Q: What surface of the target does the binder cover?

A: The target is a DUF1905 domain-containing protein from Flavobacteriales. The starting minibinder, 75 residues long, lies mainly across a helical face that mixes hydrophobic and acidic side chains, and also meets the C-terminal tail. All complexes here are computer models, so structures and binding outcomes alike are predicted rather than measured.

Q: The target sequence is: MLFQAEILSFGENNLGYGPYFVIPTDLVEAHLKTTTTKRVKCTLNNSLTIDRAISLKDTMYYILINQPILKTLGVSFGDTIEVQLIADASKYGVEITDEMTEVLYQDPEGSTLFHKLTPGKQRTLILLINKIKSTQLRIEKSFVILEHLKKQNGKLDFEQLNEDFKKARSTTKF

The starting binder is: DETLEEFVRSALRRMARMRKGLNPEGKAEVDRAAAKLRRSGAKLSAKGNPTWREVNTFKVLYRLETPAVIERVLQ

Computed backbone of the complex, before any changes:
């Protein structure tokens, strides 16, 4: 989908996460008719492509960006940019949670082992995490998966993984 | 490698910078997030020997929660 969007801020005094832009609701609804993922490749001013998720607040669909992106584009708050969005389910064939994505960034060794799995095994593990409602449990279980792969020399053993999940039940609630 | 103490101190400094430009409701949201960060960090410190998974779960939670704080401030 292709549209123009104004760069908006969470106030005049820079919030550290900085800018966002709104996506026309009709374009998001049309996009979601053809795909189940809210993850997109976002091309800004035909010059910079970033990976993001479409967020929803009440009836407003939007994408968060940041100050380095504004600097790279040479634009400011209040400027209008051209946005192209394309569904980004192609990496795994399924939507991955932000929790599992961040865990993969934090554990490079585990991430290497995860990406050596077959695409089908990657999808199975992603879907296991997707079914969990709690953000903290998603993170914990994602780490357990990567620890399992390290312990098993990169091999996925579902019976042992289930045991690893049982043993790893944390009582520390943040 | 960043220690738990270094991580918490850096995160609190970032929240303090974010707080400066917010209205009173936004300042209250940041203060709540900072209080939660301090409590969670104290829980890990009090354990004396937290596991690698516990420390990194805490770090991931903080990194993911910052966008949610911004959303709450603006809504």
């Amino acid at each position: 989908m292709l549209f123009q969007a104004e760069i908006l801020s969470f106030g005049e005094n820079n919030l550290g996460y900085g800018p966002y832009f709104v996506i026309p609701t009709d374009l998001v609804e049309a996009h979601l008719k053809t795909t189940t993922t809210k993850r997109v490749k976002c091309t800004l001013n035909n010059s910079l492509t970033i990976d993001r998720a479409i967020s929803l607040k009440d009836t407003m669909y939007y994408i968060l960006i940041n100050q380095p992106i504004l600097k790279t584009l040479g634009v400011s708050f209040g400027d209008t940019i051209e946005v192209q969005l394309i569904a980004d389910a192609s990496k795994y064939g399924v939507e991955i949670t932000d929790e599992m994505t961040e865990v993969l960034y934090q554990d490079p060794e585990g991430s290497t082992l995860f990406h050596k799995l077959t695409p089908g095994k990657q999808r199975t593990l992603i879907l296991l995490i997707n079914k969990i409602k709690s953000t903290q449990l998603r993170i914990e279980k994602s780490f357990v998966i990567l620890e399992h792969l390290k312990k098993q020399n990169g091999k996925l053993d579902f019976e042992q993984l289930n045991e690893d999940f049982k043993k790893a039940r944390s009582t520390t609630k943040f | 490698d960043e220690t738990l103490e270094e991580f918490v101190r850096s995160a609190l400094r970032r929240m303090a910078r974010m707080r400066k430009g917010l209205n009173p409701e936004g300042k209250a949201e940041v203060d709540r997030a900072a209080a939660k960060l301090r409590r969670s960090g104290a829980k890990l410190s009090a354990k004396g020997n937290p596991t690698w998974r516990e420390v990194n779960t805490f770090k991931v939670l903080y990194r993911l929660e910052t966008p949610a704080v911004i959303e709450r401030v603006l809504q």

Each candidate is compared with the template, the best design so far. What does swapping binder leucine 61 to tyrosine do?

A: It matches the template in silico. In helix 3, tyrosine keeps leucine's contacts with target Ile139 and Phe174 and adds Thr135 and Gln136. Binder Lys43 and Leu44 lose contacts with the tail, which may offset that gain. The swap is set aside.

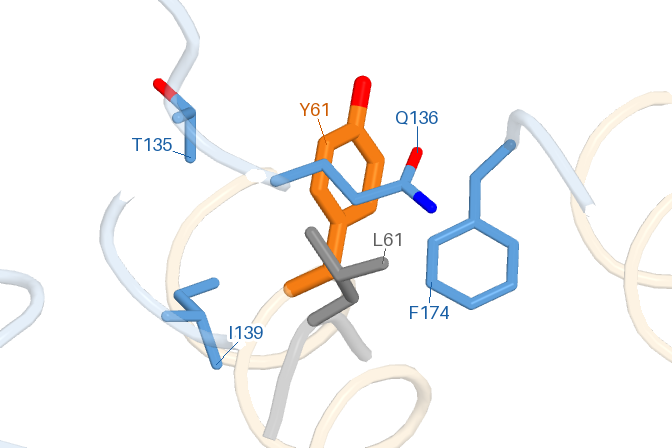
Leucine 61 to tyrosine, with the old side chain gray, the new one orange, and target Thr135, Gln136, Ile139 and Phe174 blue. Throughout, dashed lines are the polar contacts of just the one model drawn; the text counts only contacts that most of the models share.

Q: And threonine 57 to valine?

A: Predicted binding is about unchanged, so threonine stays. This helix 3 residue rests against target Ile139 and Glu140. Valine, similarly sized but nonpolar, also reaches Gln136, Phe143 and Phe174 as the binder shifts, without evident benefit.

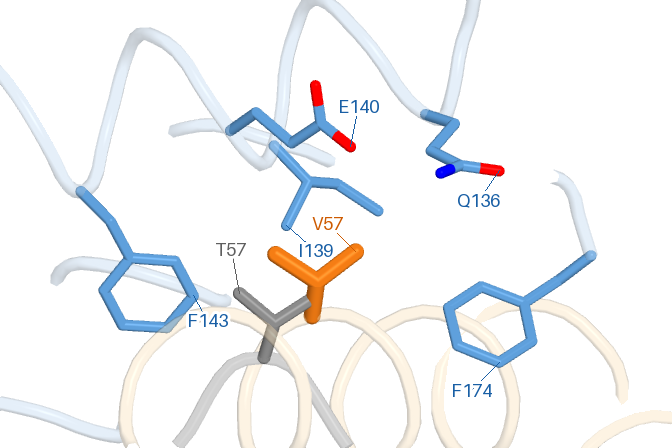
Threonine 57 to valine, with target Gln136, Ile139, Glu140, Phe143 and Phe174.

Q: What about proline 67 to arginine?

A: This candidate outperforms the template in silico and replaces it. Proline only grazes the target's Leu64, whereas arginine packs against it and forms a salt bridge with target Glu102. Charge pairing plausibly helps, as may removing a proline from helix 3.

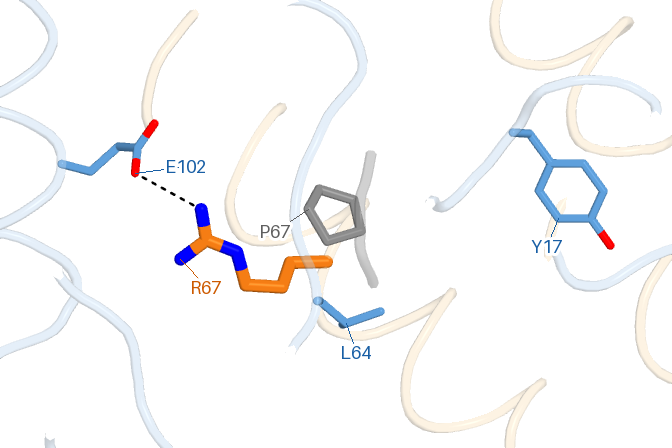
Proline 67 to arginine, with target Tyr17, Leu64 and Glu102.

Q: How does lysine 43 to tyrosine fare?

A: It comes out level in silico and is not kept. This helix 2 position trades a hydrogen bond to the backbone of target Lys173 for packing against Thr172, apparently an even exchange.

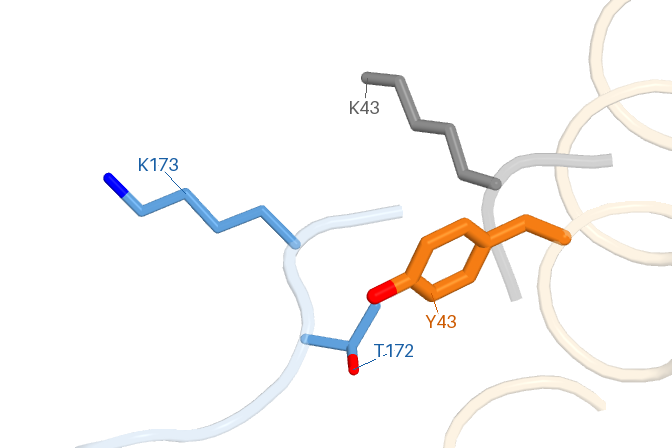
Lysine 43 to tyrosine, beside target Thr172 and Lys173.

Q: And serine 40 to tyrosine, in the same helix?

A: That is predicted to diminish binding, so serine stays. Both residues touch target Phe174, but binder Trp52 loses contact with target Asp107, and binder Asn56 loses its hydrogen bond to target Gln106. The bulky ring may disturb how helix 3 sits.

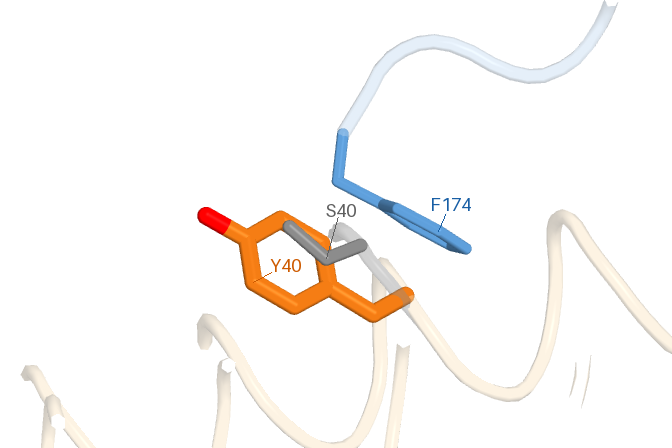
Serine 40 to tyrosine, beside target Phe174.

Q: What happens with leucine 44 to tyrosine, phenylalanine 58 to histidine and leucine 64 to arginine together?

A: The combination underperforms in silico and is dropped. Position 44 moves from target Phe174 to Thr172, while histidine still meets Phe174, though with a more polar ring. In helix 3, leucine 64 touches target Glu99, and arginine there makes salt bridges to both Glu99 and Glu102. Binder Lys43 loses its hydrogen bond to the tail. Poorer tail contacts might outweigh the new bridges, but no single swap can be blamed.

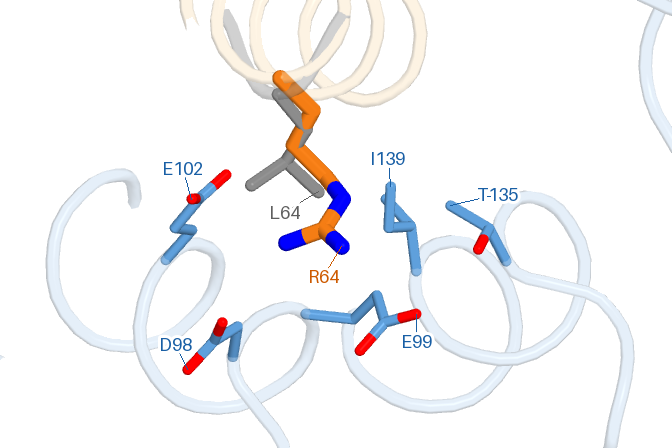
Leucine 64 to arginine, with target Asp98, Glu99, Glu102, Thr135 and Ile139.

Q: What does leucine 61 to tyrosine do on the template carrying Arg67?

A: Here it is predicted to boost binding, and it is carried forward. The larger ring again adds target Thr135 and Gln136 to Ile139 and Phe174, suiting a partly polar site. Binder Lys43 and Leu44 again lose tail contacts, but now the binder's Tyr62 reaches target Phe174. The swap's value seems to depend on the surrounding design.

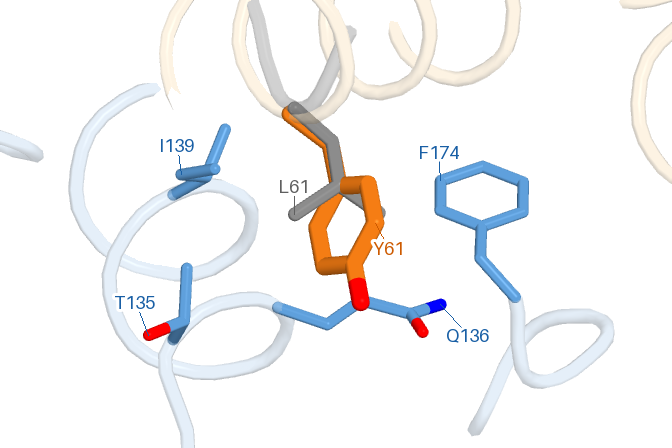
Leucine 61 to tyrosine, among target Thr135, Gln136, Ile139 and Phe174.

Q: How about serine 40 to asparagine?

A: It ties with the template in silico, and the template stands. Asparagine settles against target Phe174, which serine merely brushes here, but the closer contact brings no clear advantage.

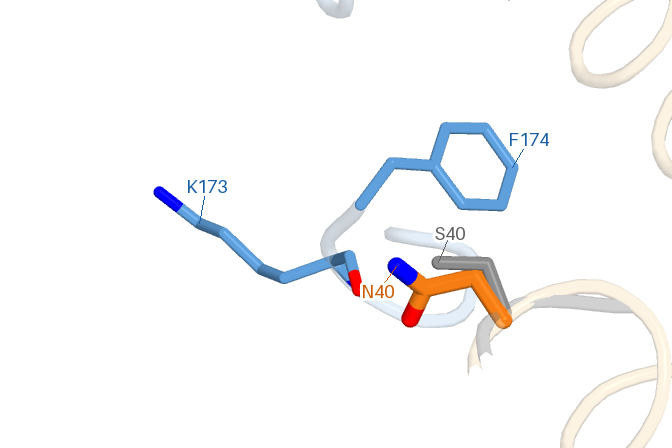
Serine 40 to asparagine near target Lys173 and Phe174, with the old binder overlaid on the new pose.

Q: And lysine 43 to leucine, phenylalanine 58 to isoleucine and leucine 64 to tyrosine?

A: Together they are predicted to diminish binding sharply, and none is kept. Position 43 lets go of target Thr172. Isoleucine still touches target Phe174, but without an aromatic ring. Position 64 keeps target Asp98 and Glu99 while exchanging Glu102 for Thr135, and binder Arg63 also stops packing against Glu102. Any of these could contribute.

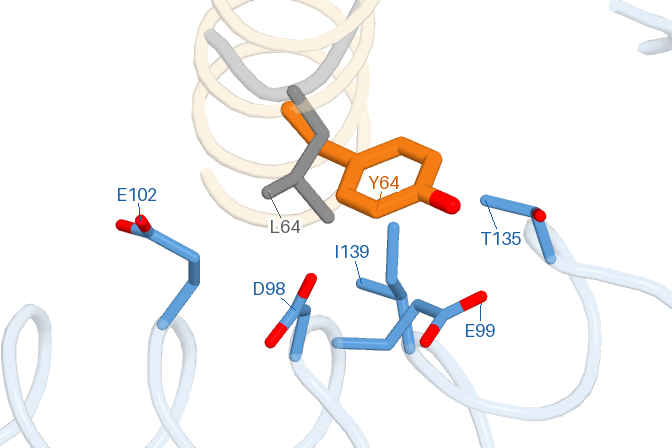
Leucine 64 to tyrosine, with target Asp98, Glu99, Glu102, Thr135 and Ile139.

Q: What comes of alanine 11 to leucine?

A: Modeled binding holds steady, and so does the template. Neither side chain at this helix 1 position makes lasting contact with the target.

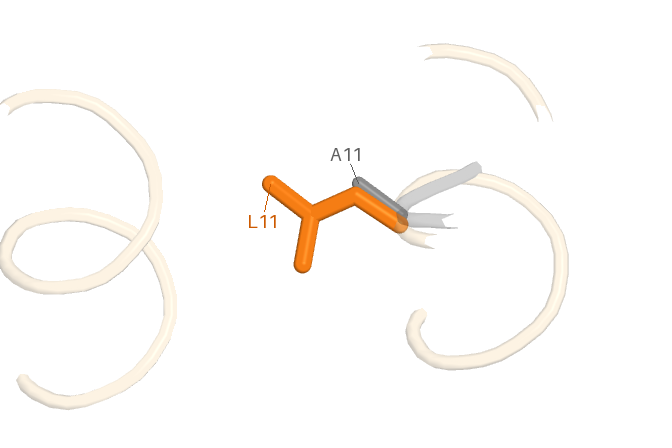
Alanine 11 to leucine, with the old binder overlaid and no target residue near enough to draw.

Q: And arginine 63 to lysine?

A: The two perform alike in silico, so arginine remains in helix 3. Lysine preserves the positive charge and the hydrogen bond to target Gln106, but gives up the packing and salt bridge with Glu102. That particular bridge appears dispensable.

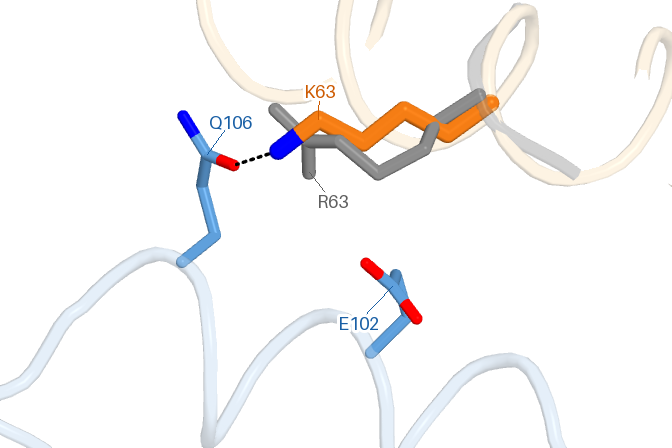
Arginine 63 to lysine near target Glu102 and Gln106, with the old binder overlaid.

Q: What about lysine 59 to phenylalanine?

A: No real change in binding is predicted, and the swap is left out. Both residues only skim target Gln106 from helix 3, so the ring seems to find little to cover.

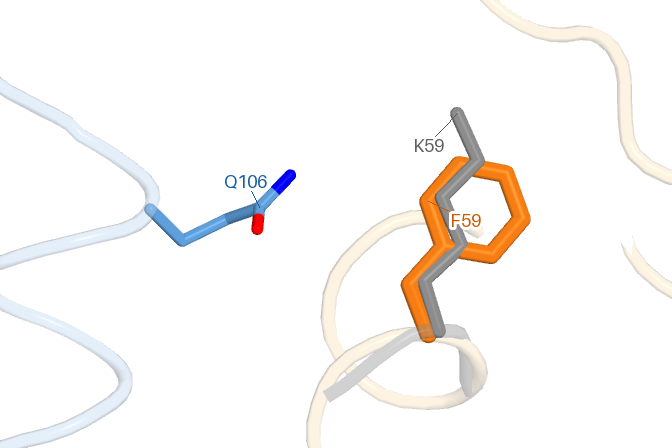
Lysine 59 to phenylalanine near target Gln106, with the old binder overlaid.

Q: How does lysine 47 to arginine do?

A: It is on a par in silico, so lysine stays. From helix 2, lysine lightly touches target Thr172. Arginine lies near target Arg169, a like charge, though no clear penalty results.

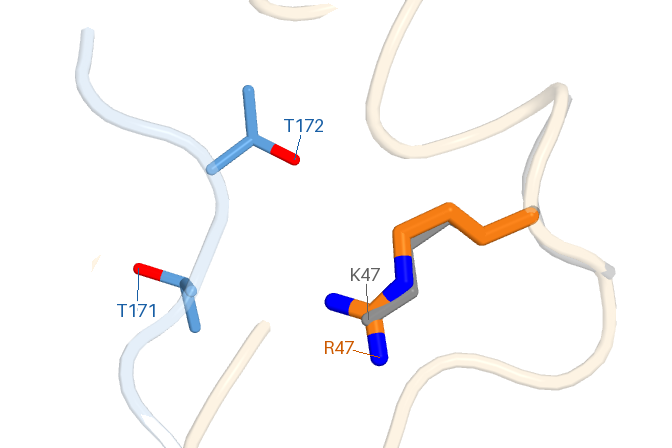
Lysine 47 to arginine near target Thr171 and Thr172, with the old binder overlaid.

Q: What if alanine 11 to leucine, serine 40 to asparagine and tyrosine 62 to phenylalanine come together?

A: This candidate outperforms in silico and becomes the template. Binder Leu11 still has no stable target contact, Asn40 closes in on target Phe174, and Phe62 in helix 3 keeps tyrosine's contact with that ring. Binder Lys36 joins them, while Arg63 loses its packing against target Glu102. A snugger fit around Phe174 may explain the gain. The first two swaps are neutral separately, but the third never appears alone, so the credit belongs to the set.

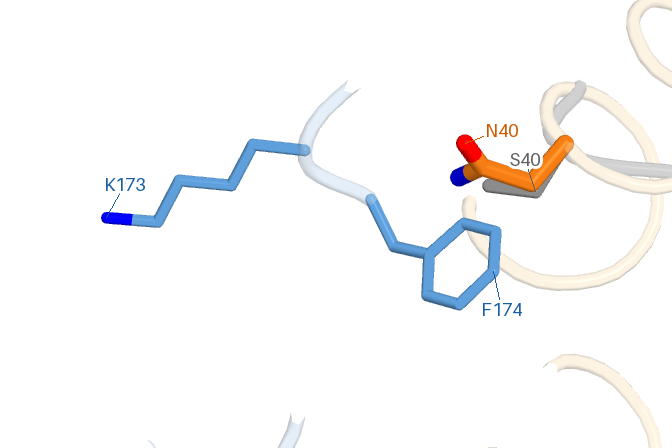
Serine 40 to asparagine beside target Lys173 and Phe174, with the old binder overlaid.

Q: And tryptophan 52 to tyrosine?

A: Predicted binding is much the same, and tryptophan stays. In helix 3 it lies against target Asp107, Phe143 and Glu147, whereas the smaller tyrosine only grazes Asp107, Glu147 and Lys150. The contacts do not explain why that loss is tolerated.

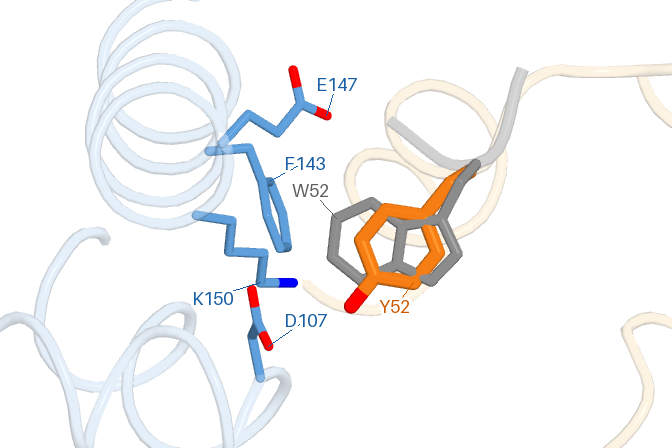
Tryptophan 52 to tyrosine, with target Asp107, Phe143, Glu147 and Lys150.

Q: What does arginine 14 to aspartate do?

A: It draws level in silico and is not adopted. The charge reverses, but neither residue engages the target consistently from helix 1.

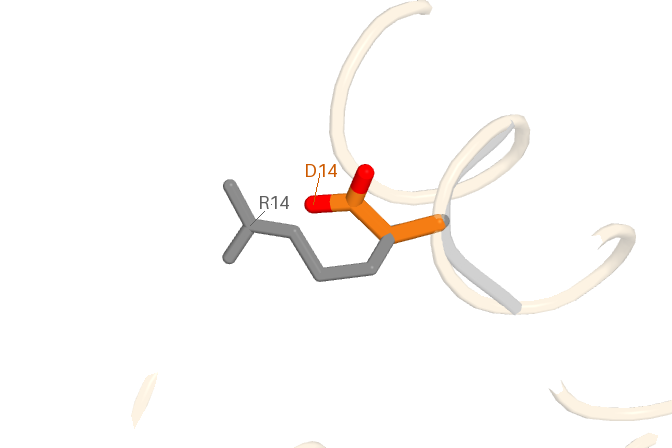
Arginine 14 to aspartate, with the old binder overlaid and no target residue near enough to draw.

Q: Which design is best overall?

A: The one combining proline 67 to arginine, leucine 61 to tyrosine, alanine 11 to leucine, serine 40 to asparagine and tyrosine 62 to phenylalanine. It far outperforms the start in silico, with a confidently modeled interface.

Its sequence is: DETLEEFVRSLLRRMARMRKGLNPEGKAEVDRAAAKLRRNGAKLSAKGNPTWREVNTFKVYFRLETRAVIERVLQ

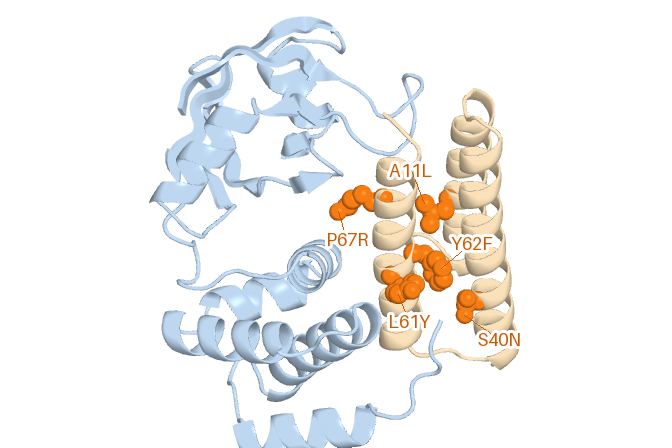
The whole final complex, with the target pale blue, the binder pale orange and side chains that differ from the start as orange spheres.

Q: So what does this target want from a binder?

A: The predictions favor an interface carried by helix 3. Binder Thr57 and Val60 place compact side chains on the patch around target Ile139 and Phe143, and Tyr61 reaches its polar edge, helping once Arg67 is present. Positive residues meet the acidic rim, with binder Arg67 and Arg63 at target Glu102 and binder Arg53 at target Glu147, while binder Asn56 hydrogen-bonds to target Gln106. The favored design also surrounds target Phe174 with the binder's aromatic Phe58, Tyr61 and Phe62, supported by Lys36 and Asn40.

The predictions disfavor a bulky tyrosine at binder position 40, and both combinations that replace Phe58 and Leu64 along with a helix 2 residue. The cautious choice is to keep phenylalanine at 58 and leucine at 64, though neither is examined alone.